Variants of an antibody Fv against a PIN domain protein

The target was a PIN domain-containing protein from Bacteroidota: MGFKNIFLDTNILVDIVANRLPFSKNVILIFDYCERHKIKMYSSSHSIATMHYIAKRVVDEKELRSIIEDLLDTISIIAVTESILKKSLKSSHKDFEDAIQIITAQSINTMDCIITRDLKDFKFSEISVFTPDEFLNIITK

The starting Fv, its heavy chain (HC) and light chain (LC) each numbered sequentially, was: VH: QVQLQESGPGLVKPSQTLSLTCSFSGFSLDSLDLTFGWIRQPSGKGLEWLAHILSERFIFYNPSLKSRLTISKDTSKNQVSLKITSVTAADTAVYFCAHIDHLPLSIVYWGQGTLVTVSS VL: DIQMTQSTSSLSASVGDRVTITCRASQSISNYLNWYQQKPGKAVKLLIYYASNLQSGVPSRFSGSGSGTDYTLTISSLQQEDFATYFCQQGYDYPLTFGQGTKLEIK

Modelled complex:
């Protein structure tokens, strides 16, 4: 399977930033694999803000901002635009935040998949959706 | 065939820096998990995990020793290294190189170990 | 830190015996529990990973069980070469921590 562009949902970013065991174990392997194989990792501007809000409860602010700075050097951030928000409001997705993530990922026409721990939130996605475990199983073949 | 071979100084004086190197072989560089680390065992005592490294971005240290530890990996030389600063007699132990499977954080392969004694 | 306790430091048994070694974690570790065998002059050997999975090359007389905080290593029919010290280790949270070990001696 030739993955070139993947989208990381908010819970993946929180898992790695806050080192949320046991979930962070396989997210770490995904990040390392993608860097070595030049797989471009994306997320949304919404995901960065939401991840900071969640992680600040358990990670010191100075450390958290340093980690975010490193993330911004590693992953590409897609801006959530007015157009994306309007499309998200008109979509059939039940959860508005999930709609934003799906529509944001779709705005890159070469996006190969979305990585998230919660597949049920993404069941109406036209782009393939994998858990971290599923993605790791696919790329080790 | 997988091999891990430690190299160390044998004897180190108090307050100096202990430097260890592990040569690893039999691993594919395309492998999903190239995590290596160090565990130590003082004479007649239990095992203590010190650190492990997947990449420069993903380094994990035992918090009780973090201020004194530096781990690094050079995949072009197939080596992982550990430095411990400001050593005391409490750092006398057998030091093991390890290959760690990140899922489930098990030590799959251990080196034979190298004894380091901290003594005047 | 997650404390790992092997309440028995030394255990005597005869060849052919069924032996159990126990390990208790200070909190639930969700089966992230590994078992190792250490013999003098030999490299340490992984026996069981993730509570119950037998590592490749390990004899089938070894098995692991347990959940939550309580885990057990079983040797179904003890052999002469099983004389060793056995350690448990949790991989649930950092720092990785080991039990103090159980030395298995031939009676």
């Amino acid at each position: 399977m030739g993955f070139k562009n993947i989208f990381l949902d908010t819970n993946i970013l929180v898992d790695i930033v806050a080192n949320r065991l046991p979930f962070s174990k396989n997210v770490i392997l995904i990040f390392d694999y993608c860097e070595r194989h030049k797989i471009k990792m994306y997320s949304s501007s919404h995901s960065i803000a939401t991840m900071h809000y969640i992680a600040k409860r358990v990670v010191d602010e100075k450390e958290l901002r340093s980690i975010i700075e490193d993330l911004l050097d590693t992953i590409s951030i897609i801006a959530v635009t007015e157009s994306i928000l309007k499309k998200s409001l008109k979509s059939s997705h039940k959860d508005f935040e999930d709609a934003i993530q799906i529509i944001t990922a779709q705005s890159i026409n070469t996006m190969d998949c979305i990585i998230t721990r919660d597949l049920k939130d993404f069941k109406f996605s036209e782009i393939s959706v994998f858990t971290p475990d599923e993605f790791l199983n696919i790329i080790t073949k | 065939q997988v091999q891990l071979q430690e190299s160390g100084p044998g004897l180190v004086k108090p307050s100096q820096t202990l430097s260890l190197t592990c040569s690893f072989s039999g691993f594919s560089l395309d492998s999903l998990d190239l995590t290596f680390g160090w565990i130590r065992q003082p004479s007649g005592k239990g095992l203590e995990w010190l650190a492990h490294i997947l990449s420069e971005r993903f380094i994990f240290y035992n918090p009780s020793l973090k201020s004194r530890l530096t781990i690094s990996k050079d995949t072009s030389k197939n080596q992982v290294s550990l430095k411990i600063t400001s050593v005391t007699a409490a750092d006398t132990a057998v030091y093991f190189c390890a290959h760690i499977d990140h899922l489930p954080l098990s030590i799959v392969y251990w080196g034979q170990g190298t004894l380091v004694t901290v003594s005047s | 830190d997650i404390q790992m306790t092997q309440s028995t430091s030394s255990l005597s048994a005869s060849v052919g015996d069924r032996v159990t070694i126990t390990c208790r974690a200070s909190q639930s570790i969700s089966n992230y529990l590994n078992w190792y065998q250490q013999k003098p002059g030999k490299a340490v050997k992984l026996l069981i990973y993730y509570a119950s999975n037998l590592q490749s090359g390990v004899p089938s007389r070894f098995s692991g069980s347990g959940s939550g905080t309580d885990y057990t290593l079983t040797i179904s029919s003890l052999q002469q070469e099983d004389f060793a010290t056995y350690f448990c280790q949790q991989g649930y949270d950092y720092p990785l921590t080991f039990g103090q070990g159980t030395k298995l001696e031939i009676k």

All structures and outcomes described here were computed, not measured.

The first variant combined HC L54V and L103N with LC G91W and D93I, and was expected to reduce affinity. In the starting baseline, HC Leu54 lay against target Asp32, and HC Leu103 against target Lys25, Asn26 and Leu29. LC Gly91 made a backbone hydrogen bond to target Lys25, while LC Asp93 touched target Leu21. The variant could not be placed reliably, and no single swap could be blamed.

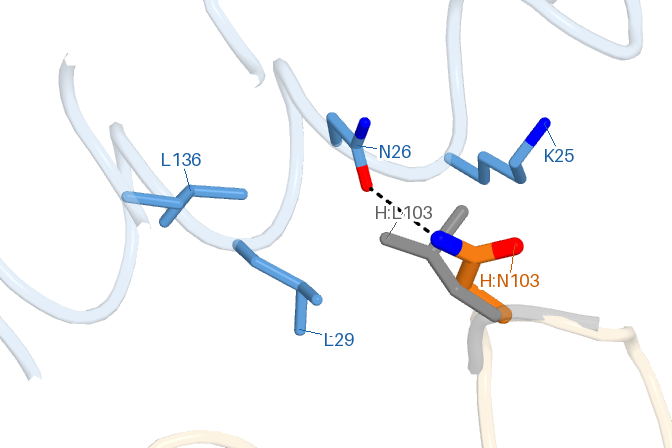
HC L103N is shown with target Lys25, Asn26, Leu29 and Leu136, the old side chain in gray, the new in orange and the target residues in blue. These views use one predicted model apiece and draw its polar contacts as dashes; the text counts only contacts that most of the models share.

HC S31D alone was expected to reduce affinity sharply. HC Ser31 had made a backbone hydrogen bond to target Arg36, which an aspartate could in principle keep. With no dependable model of the new complex, the contacts left the loss unexplained.

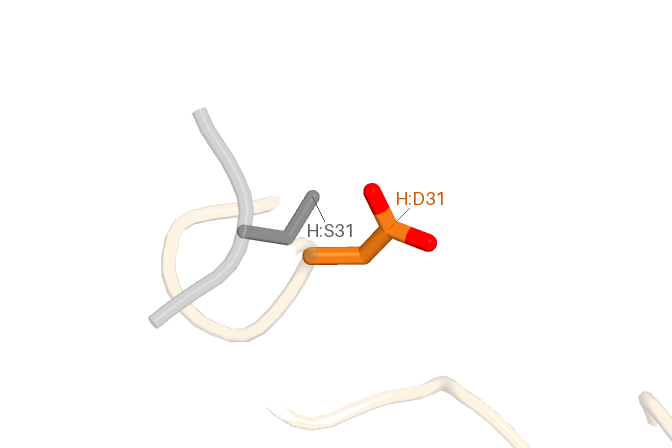
HC S31D is laid onto the baseline pose, with no target residue near enough to draw.

Pairing HC D30E with LC G91A also brought a large drop in predicted affinity. HC Asp30 had only grazed target Arg36 and His37, whereas LC Gly91 had a backbone hydrogen bond to target Lys25. Replacing glycine may have disturbed that backbone, but the binding mode was uncertain and the swaps were not separated.

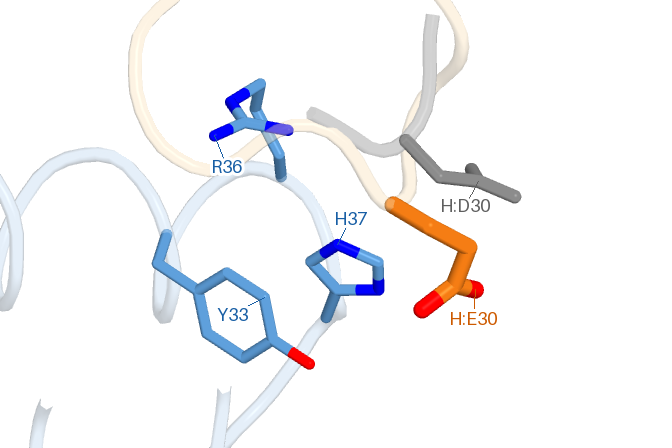
HC D30E appears beside target Tyr33, Arg36 and His37.

HC L103R was expected to enhance affinity, and became the baseline. The leucine had simply rested on target Lys25, Asn26 and Leu29. Arginine formed a salt bridge with target Asp133, a hydrogen bond to Asn26 and a backbone hydrogen bond to Lys25, and lay against Leu136. Its long aliphatic stem and charged tip apparently suited this partly oily, partly polar patch.

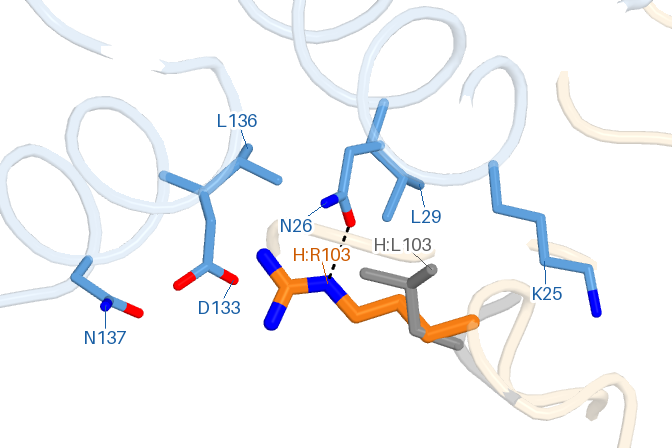
HC L103R is shown among target Lys25, Asn26, Leu29, Asp133, Leu136 and Asn137.

With HC R103T, affinity was expected to fall. Threonine only brushed target Lys25 and Asn26, giving up the salt bridge to Asp133 and the contact with Leu136. A short, neutral side chain seemed unable to stand in for arginine, which stayed.

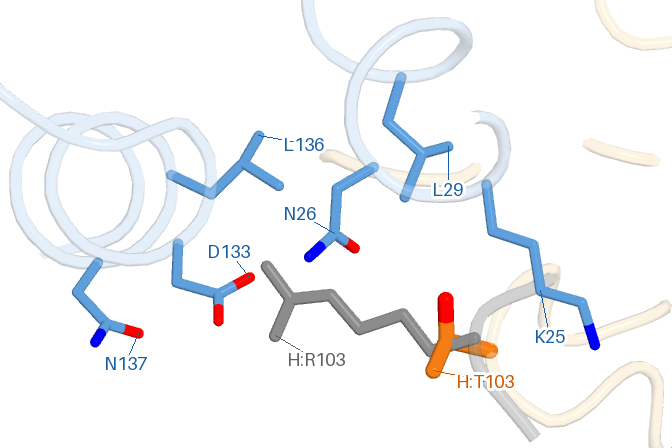
HC R103T is drawn with target residues including Lys25, Asn26, Asp133 and Leu136.

A variant carrying HC D30W, S31D, L34E and L105Q was expected to reduce affinity greatly. In the baseline, HC Asp30 and Leu34 skimmed target Arg36, HC Ser31 had a backbone hydrogen bond to it, and HC Leu105 leaned on target Lys25. No trustworthy pose emerged to show whether added bulk, added charge or lost packing mattered.

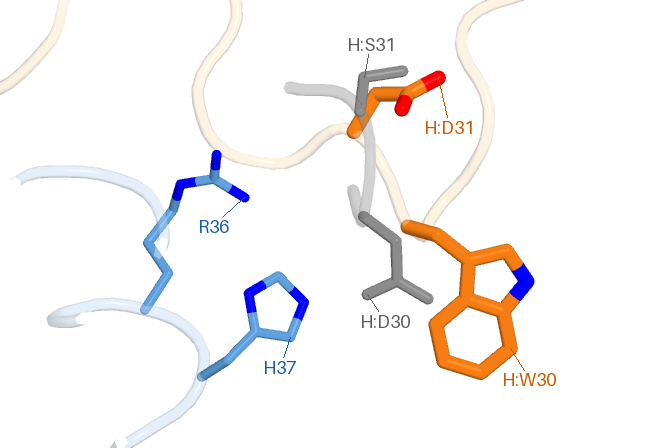
HC D30W and S31D are overlaid on the baseline pose near target Arg36 and His37.

For HC D30E with L54W, the prediction was much weaker binding. HC Asp30 had been peripheral, but HC Leu54 had fitted against target Ile28 and Asp32. Tryptophan may have been too large there, although the new geometry was unresolved and HC D30E had also featured in an earlier loss.

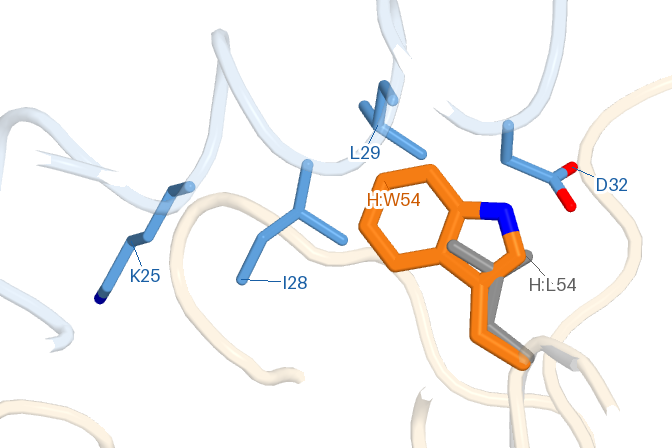
HC L54W is laid onto the baseline pose beside target Lys25, Ile28, Leu29 and Asp32.

Together, HC L32D, D33T, H102A and R103D were expected to reduce affinity severely. HC Leu32 had nestled among target Leu29, Tyr33, Leu136 and Thr140, and HC Asp33 and His102 also touched target Leu29. The variant had no reliable placement. Putting a carboxylate on that largely hydrophobic surface, and another where HC Arg103 had paired with target Asp133, plausibly contributed.

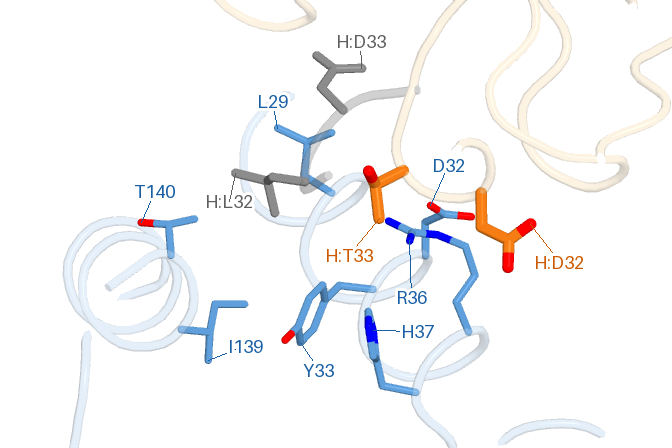
HC L32D and D33T are superposed on the baseline pose near target Leu29, Tyr33, Arg36 and Thr140.

Combining HC L29S, L32Y and R103D with LC D93S likewise lowered predicted affinity steeply. The swaps altered HC Leu29, which had a backbone hydrogen bond to target Arg36, the closely packed HC Leu32, and LC Asp93 beside target Leu21. The charge reversal facing target Asp133 was again a suspect, though no credible complex was available to support this.

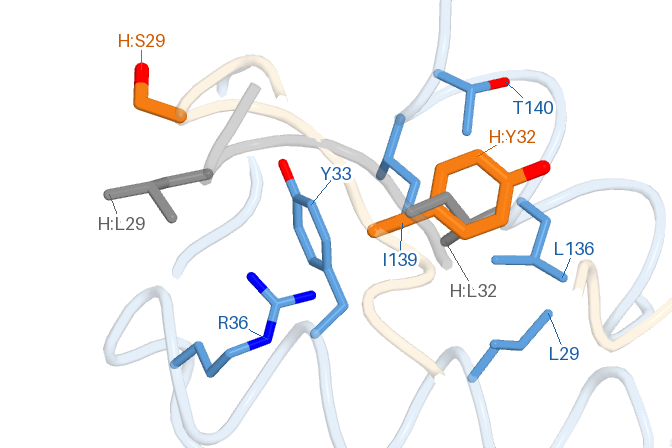
HC L32Y and L29S appear with target Leu29, Tyr33, Arg36, Leu136, Ile139 and Thr140.

HC L34I with R57Y was expected to reduce affinity by a wide margin. HC Leu34 had scarcely reached target Arg36, but HC Arg57 had formed a salt bridge with target Glu35 and a hydrogen bond to Thr74. Tyrosine lacks the charge for such a bridge, making it the likelier cause, though the variant's pose remained uncertain.

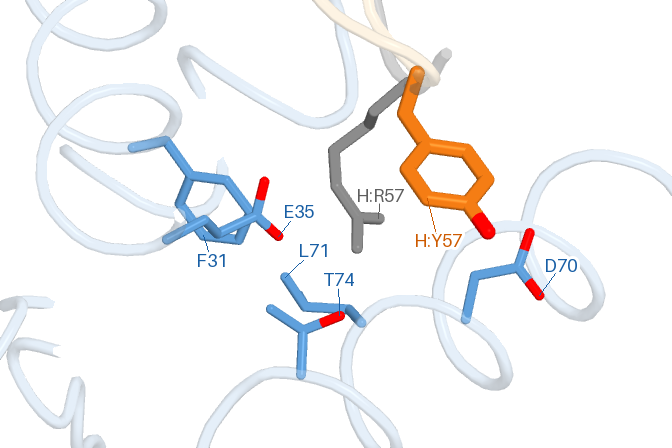
HC R57Y is set on the baseline pose with target Phe31, Glu35, Asp70, Leu71 and Thr74.

HC S31D, now made alongside HC Arg103, was expected to enhance affinity and was carried forward. Aspartate kept the serine's backbone hydrogen bond to target Arg36 without adding a salt bridge, while HC Leu105 eased away from target Lys25. These contacts did not explain the gain. Since the same swap had fared very badly in the starting design, its effect may have depended on its background.

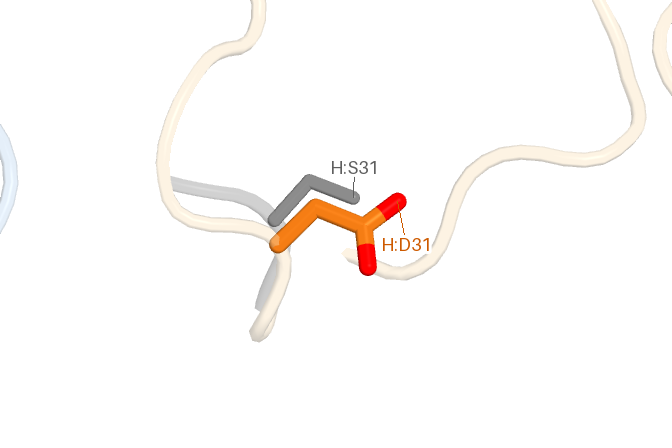
HC S31D is shown with no target residue close enough to include.

A variant with HC L29R, H102Q and L105S plus LC S30E was expected to enhance affinity, and replaced the baseline. HC Ser105 hydrogen-bonded to target Lys25, which the leucine had only grazed, and HC Arg103 gained a hydrogen bond to target Asn137. HC Arg29 preserved the backbone bond to target Arg36, HC Gln102 sat more loosely than histidine, and LC Glu30 made no lasting contact. The new polar bonds may have outweighed the packing lost by HC Arg57 on target Thr74 and LC Tyr32 on target Lys25, but no swap could be credited alone.

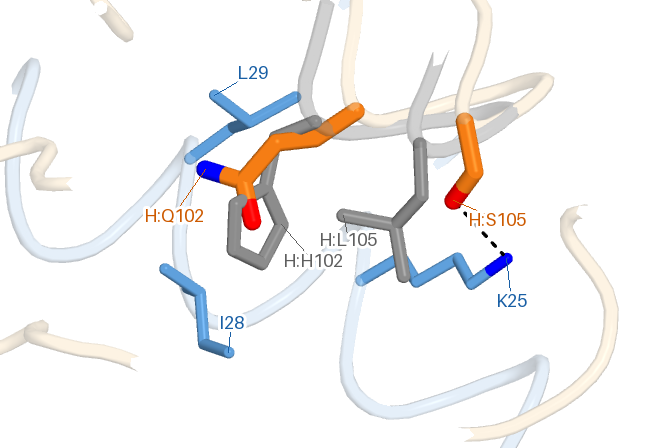
HC H102Q and L105S are drawn beside target Lys25, Ile28 and Leu29.

From HC F58R, a large reduction in affinity was expected. The phenylalanine had covered target Ile16, Ile28 and Phe31, whereas the arginine variant could not be positioned with confidence. This single swap suggested that the hydrophobic patch needed a nonpolar partner and tolerated a charge poorly.

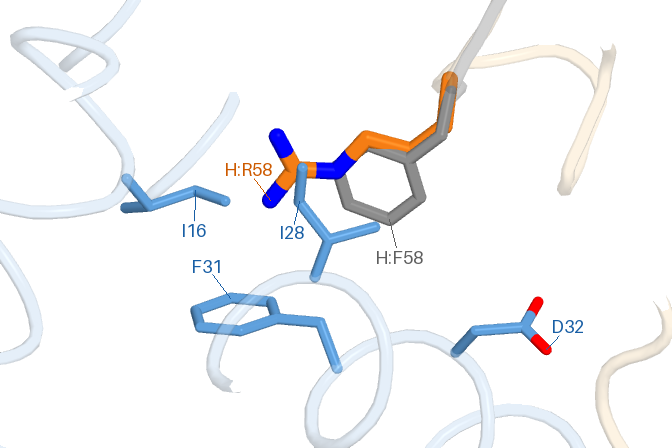
HC F58R is overlaid on the baseline pose with target Ile16, Ile28, Phe31 and Asp32.

HC D31S with R103F was expected to reduce affinity markedly. It reversed a favorable swap and removed the arginine's bonds to target Asn26, Asp133 and Asn137. Phenylalanine might have covered target Leu29 and Leu136 but could not supply those polar bonds, and no convincing pose was found.

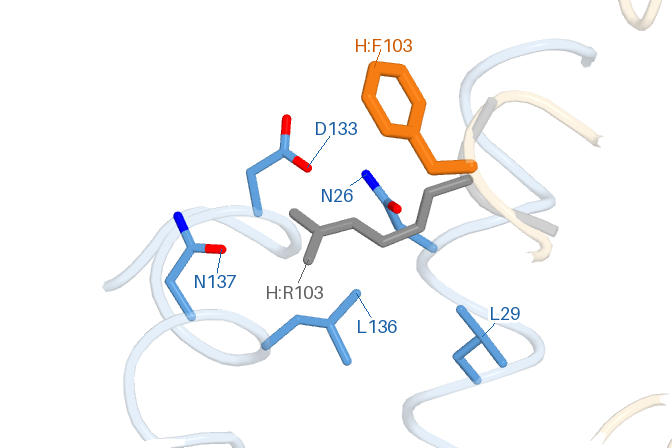
HC R103F is laid onto the baseline pose among target Asn26, Leu29, Asp133, Leu136 and Asn137.

After HC D33I and F60E, predicted affinity was far below the baseline. HC Ile33 touched target Leu29 as aspartate had, but HC Glu60 lost the phenylalanine's contact with target Ile28 and merely skimmed Asn19. The backbone bonds from HC Arg29 and Asp31 to target Arg36 also vanished, as did the contact of HC Asp30 with target His37. Both lost hydrophobic cover and a shifted first HC loop may have contributed.

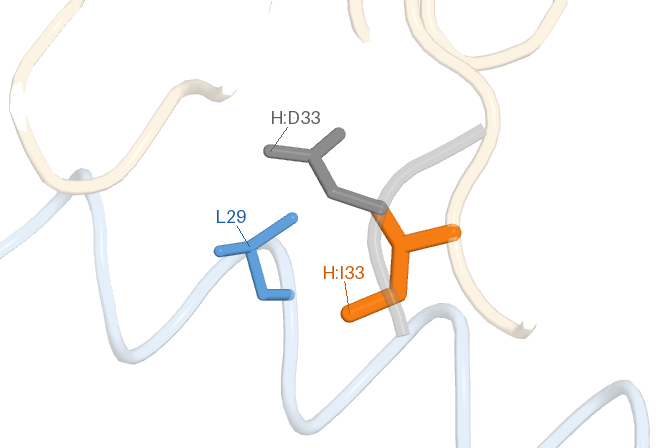
HC D33I is shown next to target Leu29.

HC P104Y with LC Y92R was expected to enhance affinity, and both swaps entered the baseline. LC Arg92 lay against target Pro22 as tyrosine had, and HC position 104 made no persistent contact before or after. Elsewhere, HC Leu54 and Gln102 settled onto target Leu29 and LC Tyr32 regained target Lys25, while LC Asp93 left target Leu21. The benefit may therefore have been indirect, through an adjustment of the loops.

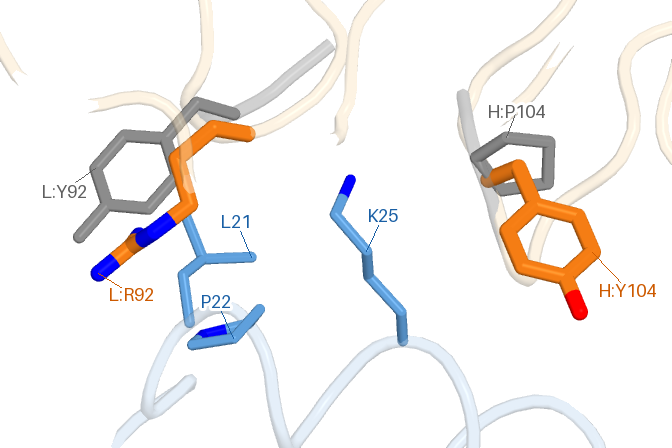
LC Y92R and HC P104Y appear with target Leu21, Pro22 and Lys25.

HC R29S was expected to leave affinity essentially unchanged, and the baseline kept its arginine. Serine preserved the backbone hydrogen bond to target Arg36, although HC Leu32 lost contact with target Leu29. The arginine side chain thus seemed to add little.

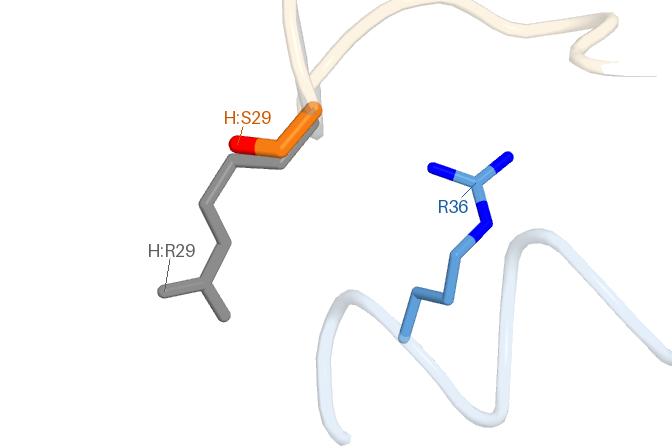
HC R29S is drawn beside target Arg36.

The best design carried HC L29R, S31D, H102Q, L103R, P104Y and L105S with LC S30E and Y92R. Its interface was modelled with confidence, and its predicted affinity was far above that of the starting Fv.

Its sequence was: VH: QVQLQESGPGLVKPSQTLSLTCSFSGFSRDDLDLTFGWIRQPSGKGLEWLAHILSERFIFYNPSLKSRLTISKDTSKNQVSLKITSVTAADTAVYFCAHIDQRYSSIVYWGQGTLVTVSS VL: DIQMTQSTSSLSASVGDRVTITCRASQSIENYLNWYQQKPGKAVKLLIYYASNLQSGVPSRFSGSGSGTDYTLTISSLQQEDFATYFCQQGRDYPLTFGQGTKLEIK

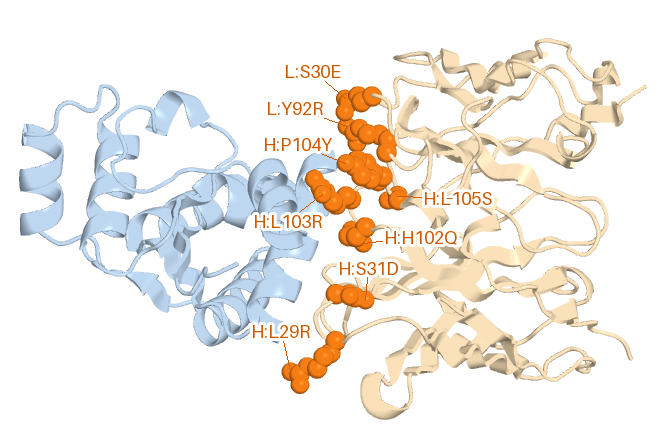
The whole final complex shows the target in pale blue and the binder in pale orange, with side chains that differ from the start as orange spheres.

Taken together, the predictions favored a binder that covered the target's hydrophobic surface and paired with the charges around it. The clearest preferences were arginine at HC 103, reaching past target Leu136 to Asp133, and phenylalanine at HC 58, over target Ile28 and Phe31. Evidence from combined swaps was less direct. It pointed to leucine at HC 32 and 54 around target Leu29, phenylalanine at HC 60 on target Ile28, arginine at HC 57 opposite target Glu35, and serine at HC 105 with glycine at LC 91 for hydrogen bonds to target Lys25.

The favored designs also kept backbone bonds between the first HC loop and target Arg36. There, HC 29 accepted arginine or serine, and aspartate at HC 31 helped only once HC Arg103 was present. The changes to avoid, according to the predictions, were charges on the hydrophobic patches, loss of the arginines facing target Glu35 and Asp133, and, more tentatively, extra bulk at HC 32, HC 54 or LC 91.